The target was the chi subunit of DNA polymerase III from Gammaproteobacteria, with the sequence: MQVDFYILGEAGAEARAHFACRLAEKAYRGAFGVTILAGDSAAAAQLDDMLWSFRQGSFVPHALAREADDTDAVVIAWGSDVPRRDVLVNLTDAIPPDWQGFERVAEIVTADDETRRPARARFRSYRDAGVTPTNHTL

The starting design was a 65-residue, three-helix minibinder, with the sequence: NEEEERERERILEQILAQVEFAVEREKSERKLEKLIEKAEEFEDTELGREYLELVREIIDAYRAR

Folding the sequences together gives this model.
């Protein structure tokens, strides 16, 4: 079980979401399943549209979790219904439900205080749960 | 470069496979439309146009059922 924090030089929710799309693409191309956990249904819908078109020539087929089955490798979820895949990409400000059931958790931290403060709390929570996160400054 | 060209060919194969999967599993029309749109991104090459034709044939046959 592994937790990674990706620390971006850019600010804002769009930068966070776009990086999540790049992580999902990398994992999908490596034949790994991905759950992306959005903050709410509106954010999930926006991410759904973004993931189809975030880069010319990309292909990351996916489904909203409430429409997905176990054969959908990449799913977008919100709330407490977090389908199990290999990698969990967290776009919320809280510890994801059932996070310990994933092989990897990816946290994305942008340059703004509103994202950084909750991320520090999550970092501590992962550590207190016995998992030492790895930081990646980009 | 040549690696990027091979990757584009692999993507086209994956799109076709996903279309076949989507009709088999009766995925939503929105999913089928997104797969068509993705295939259209590759229509600047003859191979991309060939795959797009196959994608459309499969989806059209499914819709006619």
């Amino acid at each position: 079980m592994q937790v990674d924090f990706y620390i971006l030089g850019e600010a804002g929710a769009e930068a966070r979401a776009h990086f999540a799309c790049r992580l999902a693409e990398k994992a999908y191309r490596g034949a790994f399943g991905v759950t992306i956990l959005a903050g709410d249904s509106a954010a999930a819908a926006q991410l759904d549209d973004m993931l189809w078109s975030f880069r010319q020539g990309s292909f990351v087929p996916h489904a909203l979790a409430r429409e997905a089955d176990d054969t959908d490798a990449v799913v977008i979820a919100w709330g407490s219904d977090v389908p199990r895949r290999d990698v969990l990409v967290n776009l919320t400000d809280a510890i994801p439900p059932d996070w310990q059931g994933f092989e990897r958790v990816a946290e994305i931290v942008t340059a703004d205080d509103e994202t950084r403060r909750p991320a520090r709390a999550r970092f501590r929570s992962y550590r207190d749960a016995g998992v030492t996160p790895t930081n990646h400054t980009l | 470069n040549e690696e990027e060209e091979r990757e584009r060919e692999r993507i086209l194969e994956q799109i076709l496979a996903q279309v076949e999967f989507a009709v088999e599993r009766e995925k939503s029309e929105r999913k089928l439309e997104k797969l068509i749109e993705k295939a259209e991104e590759f229509e600047d090459t003859e191979l991309g146009r060939e795959y797009l034709e196959l994608v459309r044939e499969i989806i059209d046959a499914y819709r006619a059922r």

The site combined exposed nonpolar side chains with charged patches. On the target, a loop presented Gly57, Ser58, Phe59, Pro61 and His62, and a helix contributed Trp52. Negative charge came from target Asp48 and Asp49 and from a loop segment bearing Asp69, Thr71 and Asp72, while another target helix carried Tyr28 and Arg29. The binder met this surface with helices 1 and 2 and the loop between them. Each step was made from, and compared with, the best design so far, termed the incumbent. All structures and binding effects described here came from computation rather than measurement.

In step 1, the binder was changed by Arg25Leu/Lys34Val/Glu41Thr. Arg25 in helix 1 had formed a salt bridge with target Asp69. In helix 2, Lys34 had rested against target Trp52, and Glu41 had hydrogen-bonded to the backbone of target Gly57. What followed for predicted binding was a large impairment. The variant could not be placed reliably on the target. Each substitution replaced a long, charged contact residue with a shorter, neutral one, but their effects could not be separated.

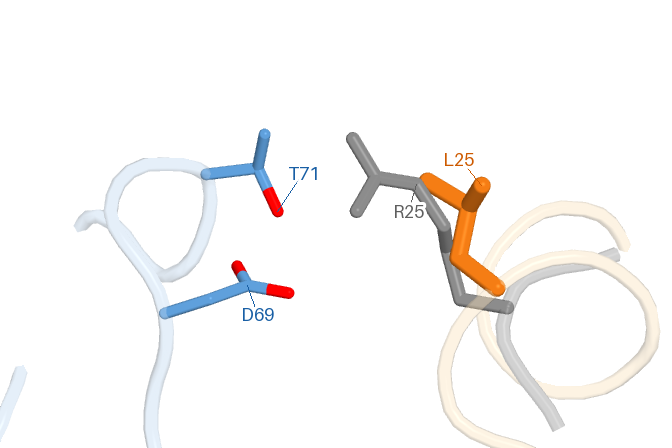
Arg25Leu, overlaid on the earlier design's pose, with the old side chain in gray, the new one in orange and target Asp69 and Thr71 in blue. The close-ups each come from a single predicted structure, whose polar contacts are dashed; only those that persist from model to model count as bonds in the text.

Step 2 introduced Arg30Glu in helix 2, where the arginine had formed salt bridges with target Asp48 and Asp49. Against the incumbent, the variant was predicted to be far worse. Glu30 made no lasting contact with the target. The charge reversal probably both removed an attraction and introduced repulsion from the aspartates.

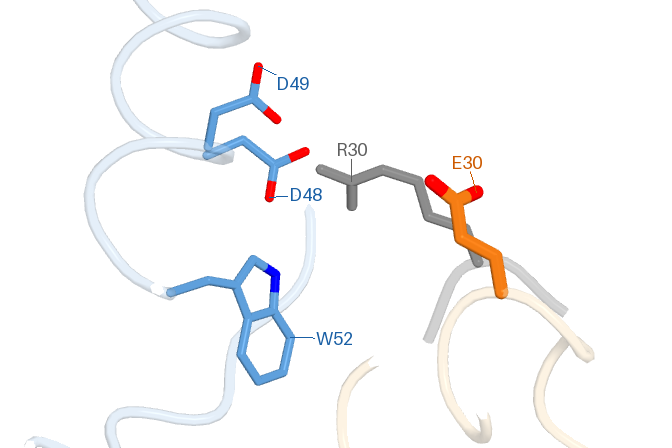
Arg30Glu with target Asp48, Asp49 and Trp52.

Step 3 made the substitution Arg10Tyr in helix 1, at a position with no stable target contact. Modelled binding after it was stronger, and the variant became the incumbent. Tyr10 lay against target Arg29. Elsewhere, binder Gln14 gained a hydrogen bond to target Tyr28, and binder Lys38 lost its packing against target Ser58. An aromatic ring offers a favorable surface for an arginine side chain, so tyrosine probably suited this spot better than another positive charge.

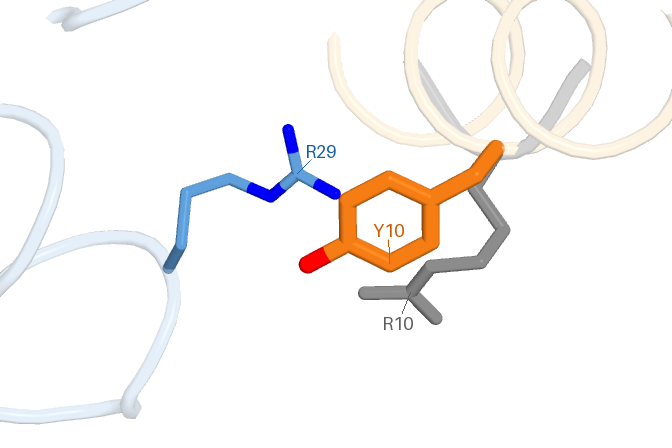
Arg10Tyr with target Arg29.

Step 4 combined Gln18Arg/Lys31Ile/Glu53Arg. Gln18 in helix 1 had touched target Phe59 and Pro61. Lys31 in helix 2 had engaged the target by packing against Trp52, hydrogen-bonding to the His62 backbone and pairing with Asp72. Glu53 in binder helix 3 had no persistent contact. With these applied, predicted binding was roughly maintained, and the incumbent was kept. Ile31 only grazed target Trp52 and His62, whereas Arg18 retained the glutamine's packing and took over the salt bridge to target Asp72. Binder Lys38 and Glu41 gained contacts with target Ser58 and Gln56, respectively, while the hydrogen bond to target Tyr28 disappeared. Gains and losses may have cancelled.

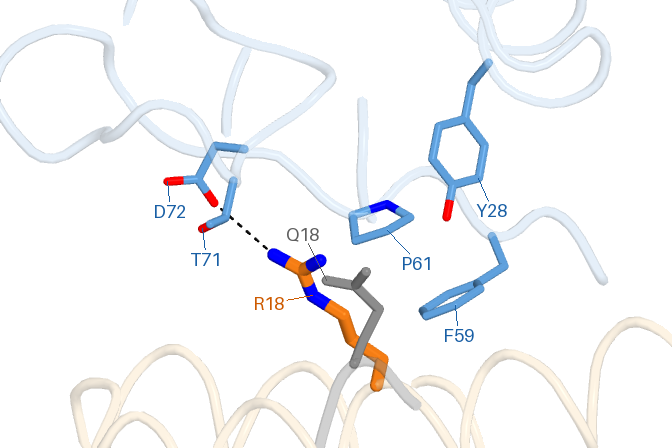
Gln18Arg with target Tyr28, Phe59, Pro61, Thr71 and Asp72.

In step 5, the binder received Ile15Val/Lys34Ala/Glu41Phe. Ile15 in helix 1 had packed against target Phe59, Lys34 had lain on target Trp52, and Glu41 had bonded to the target Gly57 backbone. The computed consequence was a severe loss of binding. No dependable model of the complex emerged. Smaller side chains at positions 15 and 34 would cover less of the target's aromatic rings, and phenylalanine cannot reproduce the hydrogen bonding of a glutamate side chain, so any of the three could have contributed.

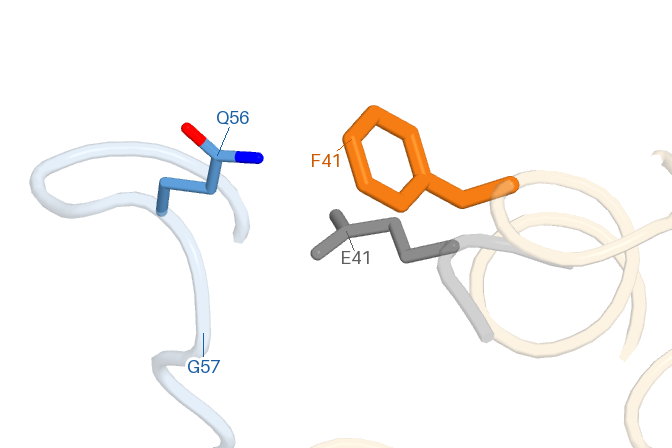
Glu41Phe with target Gln56 and Gly57.

Step 6 tested Gln14Thr in helix 1, where the glutamine had contacted target Phe59 and hydrogen-bonded to target Tyr28. Relative to the incumbent, the prediction was much worse. Thr14 still touched Phe59 but lacked the bond to Tyr28, and binder Glu41 lost its bond to the target Gly57 backbone. Threonine is shorter, beta-branched and less favorable in helices, and it may have altered how the binder sat against the target loop.

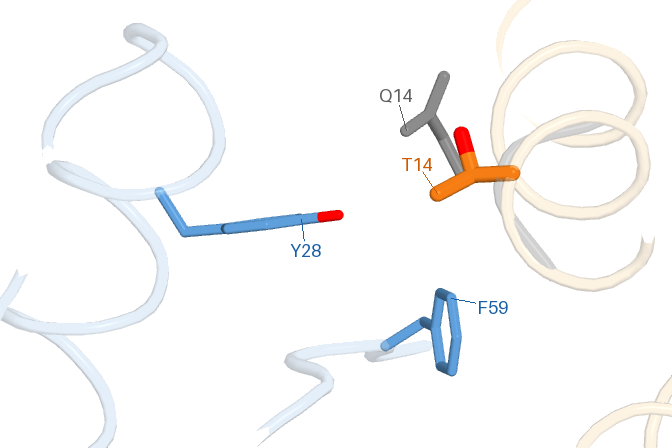
Gln14Thr with target Tyr28 and Phe59.

Step 7 applied Gln14Met/Ile15Val/Lys34Ile. Binder Gln14 and Ile15 had both contacted target Phe59, with Gln14 also bonding to target Tyr28, and Lys34 had covered part of target Trp52. Binding afterward was predicted to be far weaker. The binding geometry was too uncertain to assign contacts. Disturbed packing around the target's aromatic residues was a plausible cause, although no one substitution could be blamed.

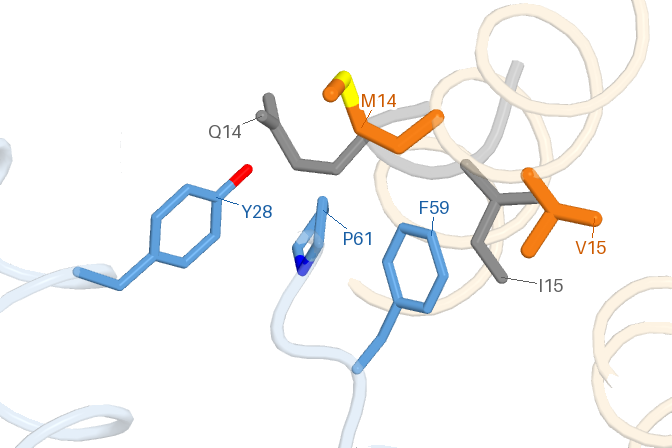
Gln14Met and Ile15Val with target Tyr28, Phe59 and Pro61.

Step 8 comprised Ile11Ser/Lys27Tyr/Lys34Val. Ile11 in helix 1 had touched target Phe59, Lys27 in the binder loop had formed salt bridges with target Asp69 and Asp72, and Lys34 had contacted target Trp52. With these in place, expected binding was greatly reduced. The model settled on no reliable arrangement. Tyrosine could not supply the positive charge that the acidic loop had paired with, which may have mattered. Every variant altering Lys34 had fared similarly, but each had carried other substitutions.

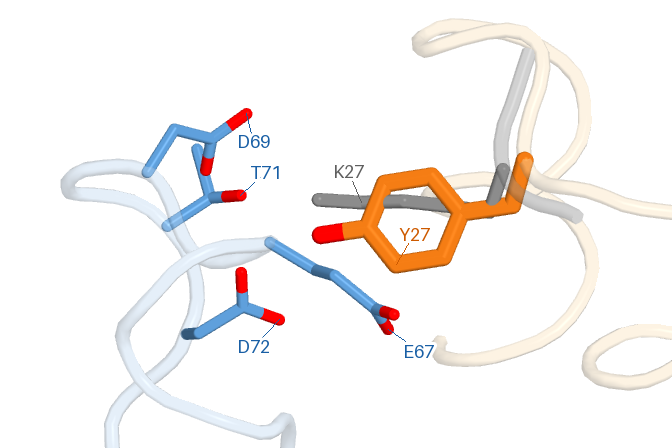
Lys27Tyr, overlaid on the earlier design's pose, with target Glu67, Asp69, Thr71 and Asp72.

In step 9, the binder was changed by Leu35Gln in helix 2, where the leucine had packed against both target Trp52 and Phe59. A large impairment of predicted binding followed. This substitution alone left the complex without a trustworthy structure. A polar amide is costly to bury without hydrogen-bond partners, which suggested that the position needed a hydrophobic side chain.

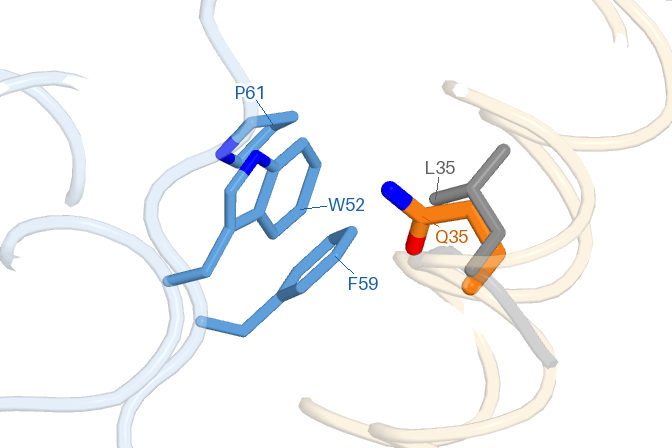
Leu35Gln, overlaid on the earlier design's pose, with target Trp52, Phe59 and Pro61.

Step 10 introduced Gln14Ser/Lys38Arg/Phe42Arg. Gln14 had contacted target Tyr28 and Phe59. In helix 2, Lys38 had lain against target Trp52 and Phe59 while hydrogen-bonding to target Ser58 and the Trp52 backbone, and Phe42 had rested on target Gly57. Compared with the incumbent, the variant was computed to be far worse. Its position on the target remained unresolved. The broader tip of arginine may have fitted the lysine's site poorly, but shortening residue 14 or removing the ring at 42 could also have been responsible.

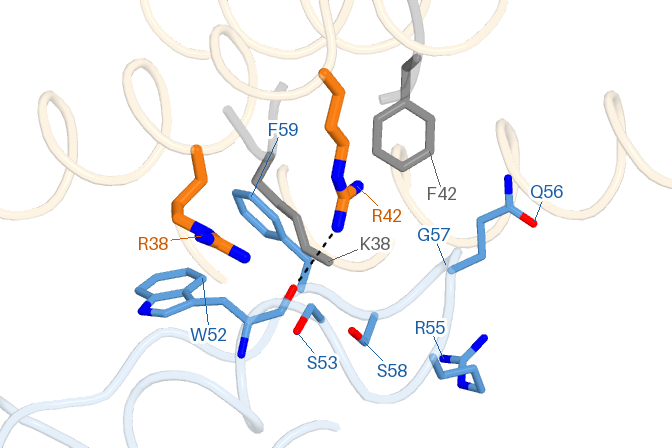
Lys38Arg and Phe42Arg with target residues including Trp52, Gly57, Ser58 and Phe59.

Step 11 made the substitution Lys31Glu, at the lysine that had engaged target Trp52, the His62 backbone and Asp72. Predicted binding after it was weaker. Glu31 kept the packing against Trp52 but neither polar interaction. Also lost were the bond from binder Gln14 to target Tyr28 and the salt bridge from binder Lys27 to target Asp69. A carboxylate was probably repelled by the acidic loop, whereas in step 4 the replacement had been neutral and Arg18 may have compensated.

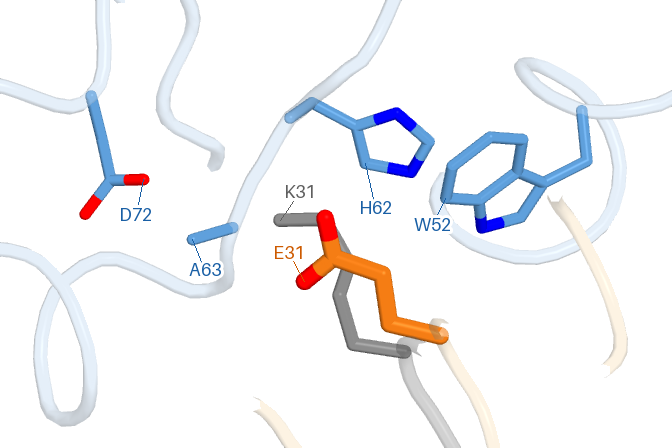
Lys31Glu with target Trp52, His62, Ala63 and Asp72.

Step 12 examined Glu41Leu, at the glutamate that had hydrogen-bonded to the target Gly57 backbone. With it applied, modelled binding was sharply reduced. Leu41 found no consistent partner, and contacts changed across the interface. Binder Ile11, Lys27 and Lys34 gained interactions with target Gly57, Thr71 and Asp49, respectively, while binder Tyr10, Gln14 and Arg25 lost theirs with target Arg29, Tyr28 and Asp69. The glutamate's hydrogen bond therefore appeared to help set the binder's orientation.

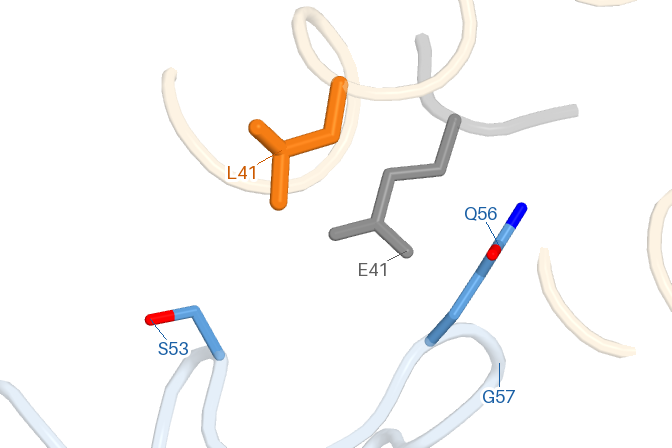
Glu41Leu with target Ser53, Gln56 and Gly57.

In step 13, the binder received Asn1Ser/Ile11Thr/Phe21Leu. Ile11 had packed against target Phe59. Neither the terminal Asn1 nor Phe21 in helix 1 held a stable contact in the incumbent, although Phe21 had touched target Thr71 in the starting design. What followed was an enhancement of predicted binding, and this variant became the incumbent. Ser1 made no lasting contact, Thr11 still met target Phe59, and Leu21 packed against target Thr71, which also gained a hydrogen bond from binder Lys27. A closer fit around Thr71 was a reasonable explanation, but none of the substitutions was tested alone.

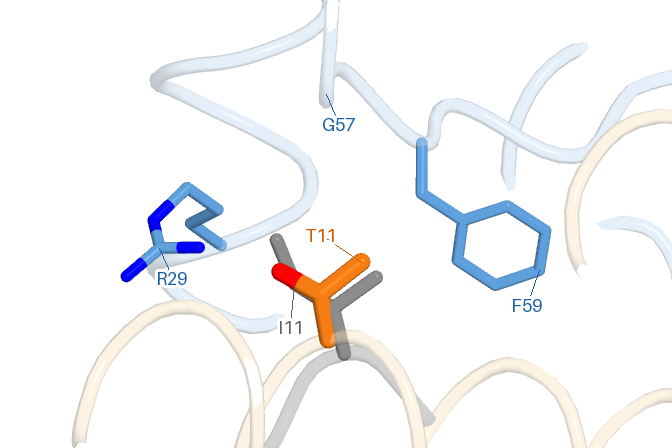
Ile11Thr with target Arg29, Gly57 and Phe59.

Step 14 combined Arg8Glu/Gln14Thr/Asp60Asn. Arg8 in helix 1 and Asp60 in helix 3 had no persistent target contacts. Gln14 had touched target Phe59 but, in this incumbent, had no bond to target Tyr28. Against the incumbent, the variant was predicted to be worse. Thr14 packed against both target rings, yet binder Thr11 lost contact with Phe59, and binder Arg25 and Lys27 lost their interactions with target Thr71. The threonine may have shifted helix 1, though the two charge changes could not be excluded.

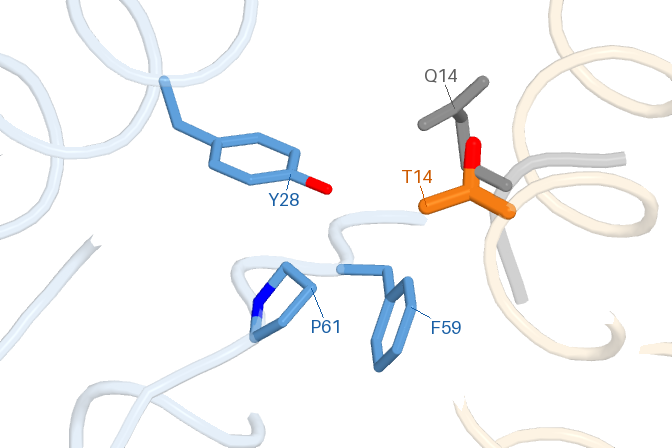
Gln14Thr with target Tyr28, Phe59 and Pro61.

Step 15 applied Gln14Thr alone, again replacing the glutamine that lay against target Phe59. Computed binding after this substitution was weaker. Thr14 touched target Tyr28 and Phe59, and, as in step 6, binder Glu41 lost its bond to target Gly57. Threonine was thus unfavorable even with no Tyr28 hydrogen bond to lose, pointing to side-chain shape or helix preference as a likely cause.

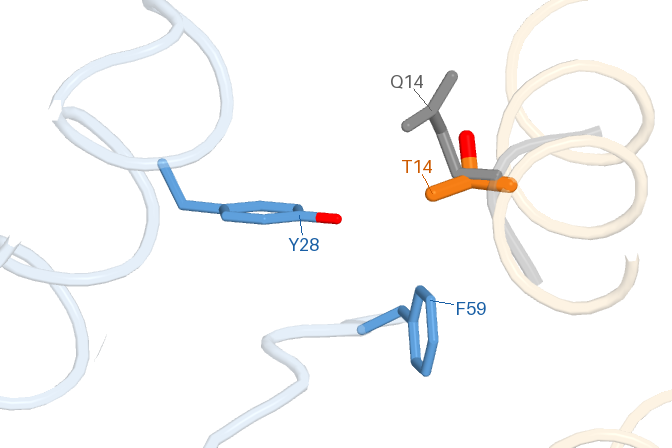
Gln14Thr beside target Tyr28 and Phe59.

Step 16 introduced Leu54Met in helix 3, where the leucine had no stable contact with the target. With it applied, binding was predicted to be about the same, and the incumbent was retained. Met54 did not engage the target either, consistent with a conservative exchange outside the interface.

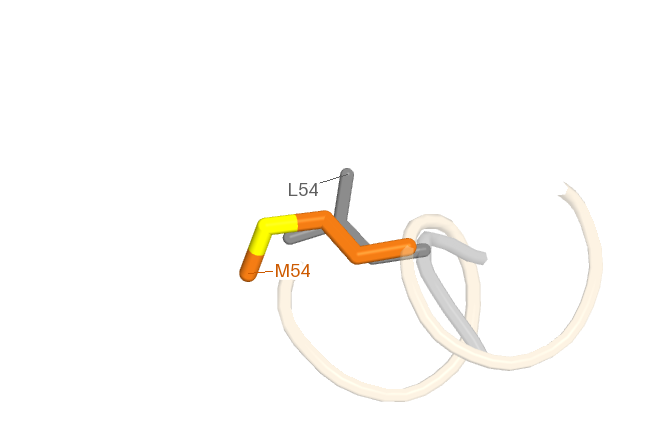
Leu54Met, with no target residue near enough to be drawn.

The best design was that of step 13, which carried Asn1Ser/Arg10Tyr/Ile11Thr/Phe21Leu. It was predicted to bind far better than the starting design, and its interface was modelled with confidence. Its sequence was: SEEEEREREYTLEQILAQVELAVEREKSERKLEKLIEKAEEFEDTELGREYLELVREIIDAYRAR

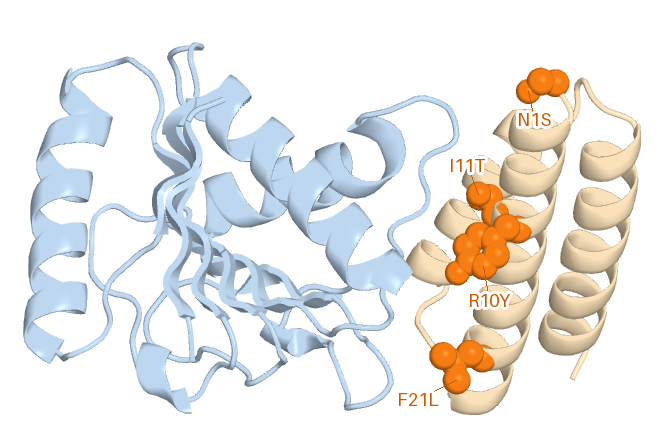
The final complex, with the target in pale blue, the binder in pale orange and the side chains that differ from the start as orange spheres.

Overall, the predictions favored a binder that surrounded target Phe59 with residues 11, 14, 15, 18, 35 and 38, and covered target Trp52 with Leu35 and lysines 31, 34 and 38. Leucine was strongly preferred to glutamine at 35, and glutamine was preferred to threonine at 14, whereas position 11 accommodated threonine. At target Gly57, the favored design kept a hydrogen-bonding glutamate at 41 and an aromatic ring at 42. It also placed tyrosine at 10, alongside binder Glu7, against target Arg29, and leucine at 21 against target Thr71, although the latter was supported only in combination.

The predictions further favored positive charge facing the target's aspartates, with binder Arg30 at Asp48 and Asp49, and binder Arg25, Lys27 and Lys31 at Asp69 and Asp72. They disfavored glutamate at 30 or 31, a polar replacement at 35, threonine at 14, loss of the glutamate at 41, and combinations that shortened several contact residues at once.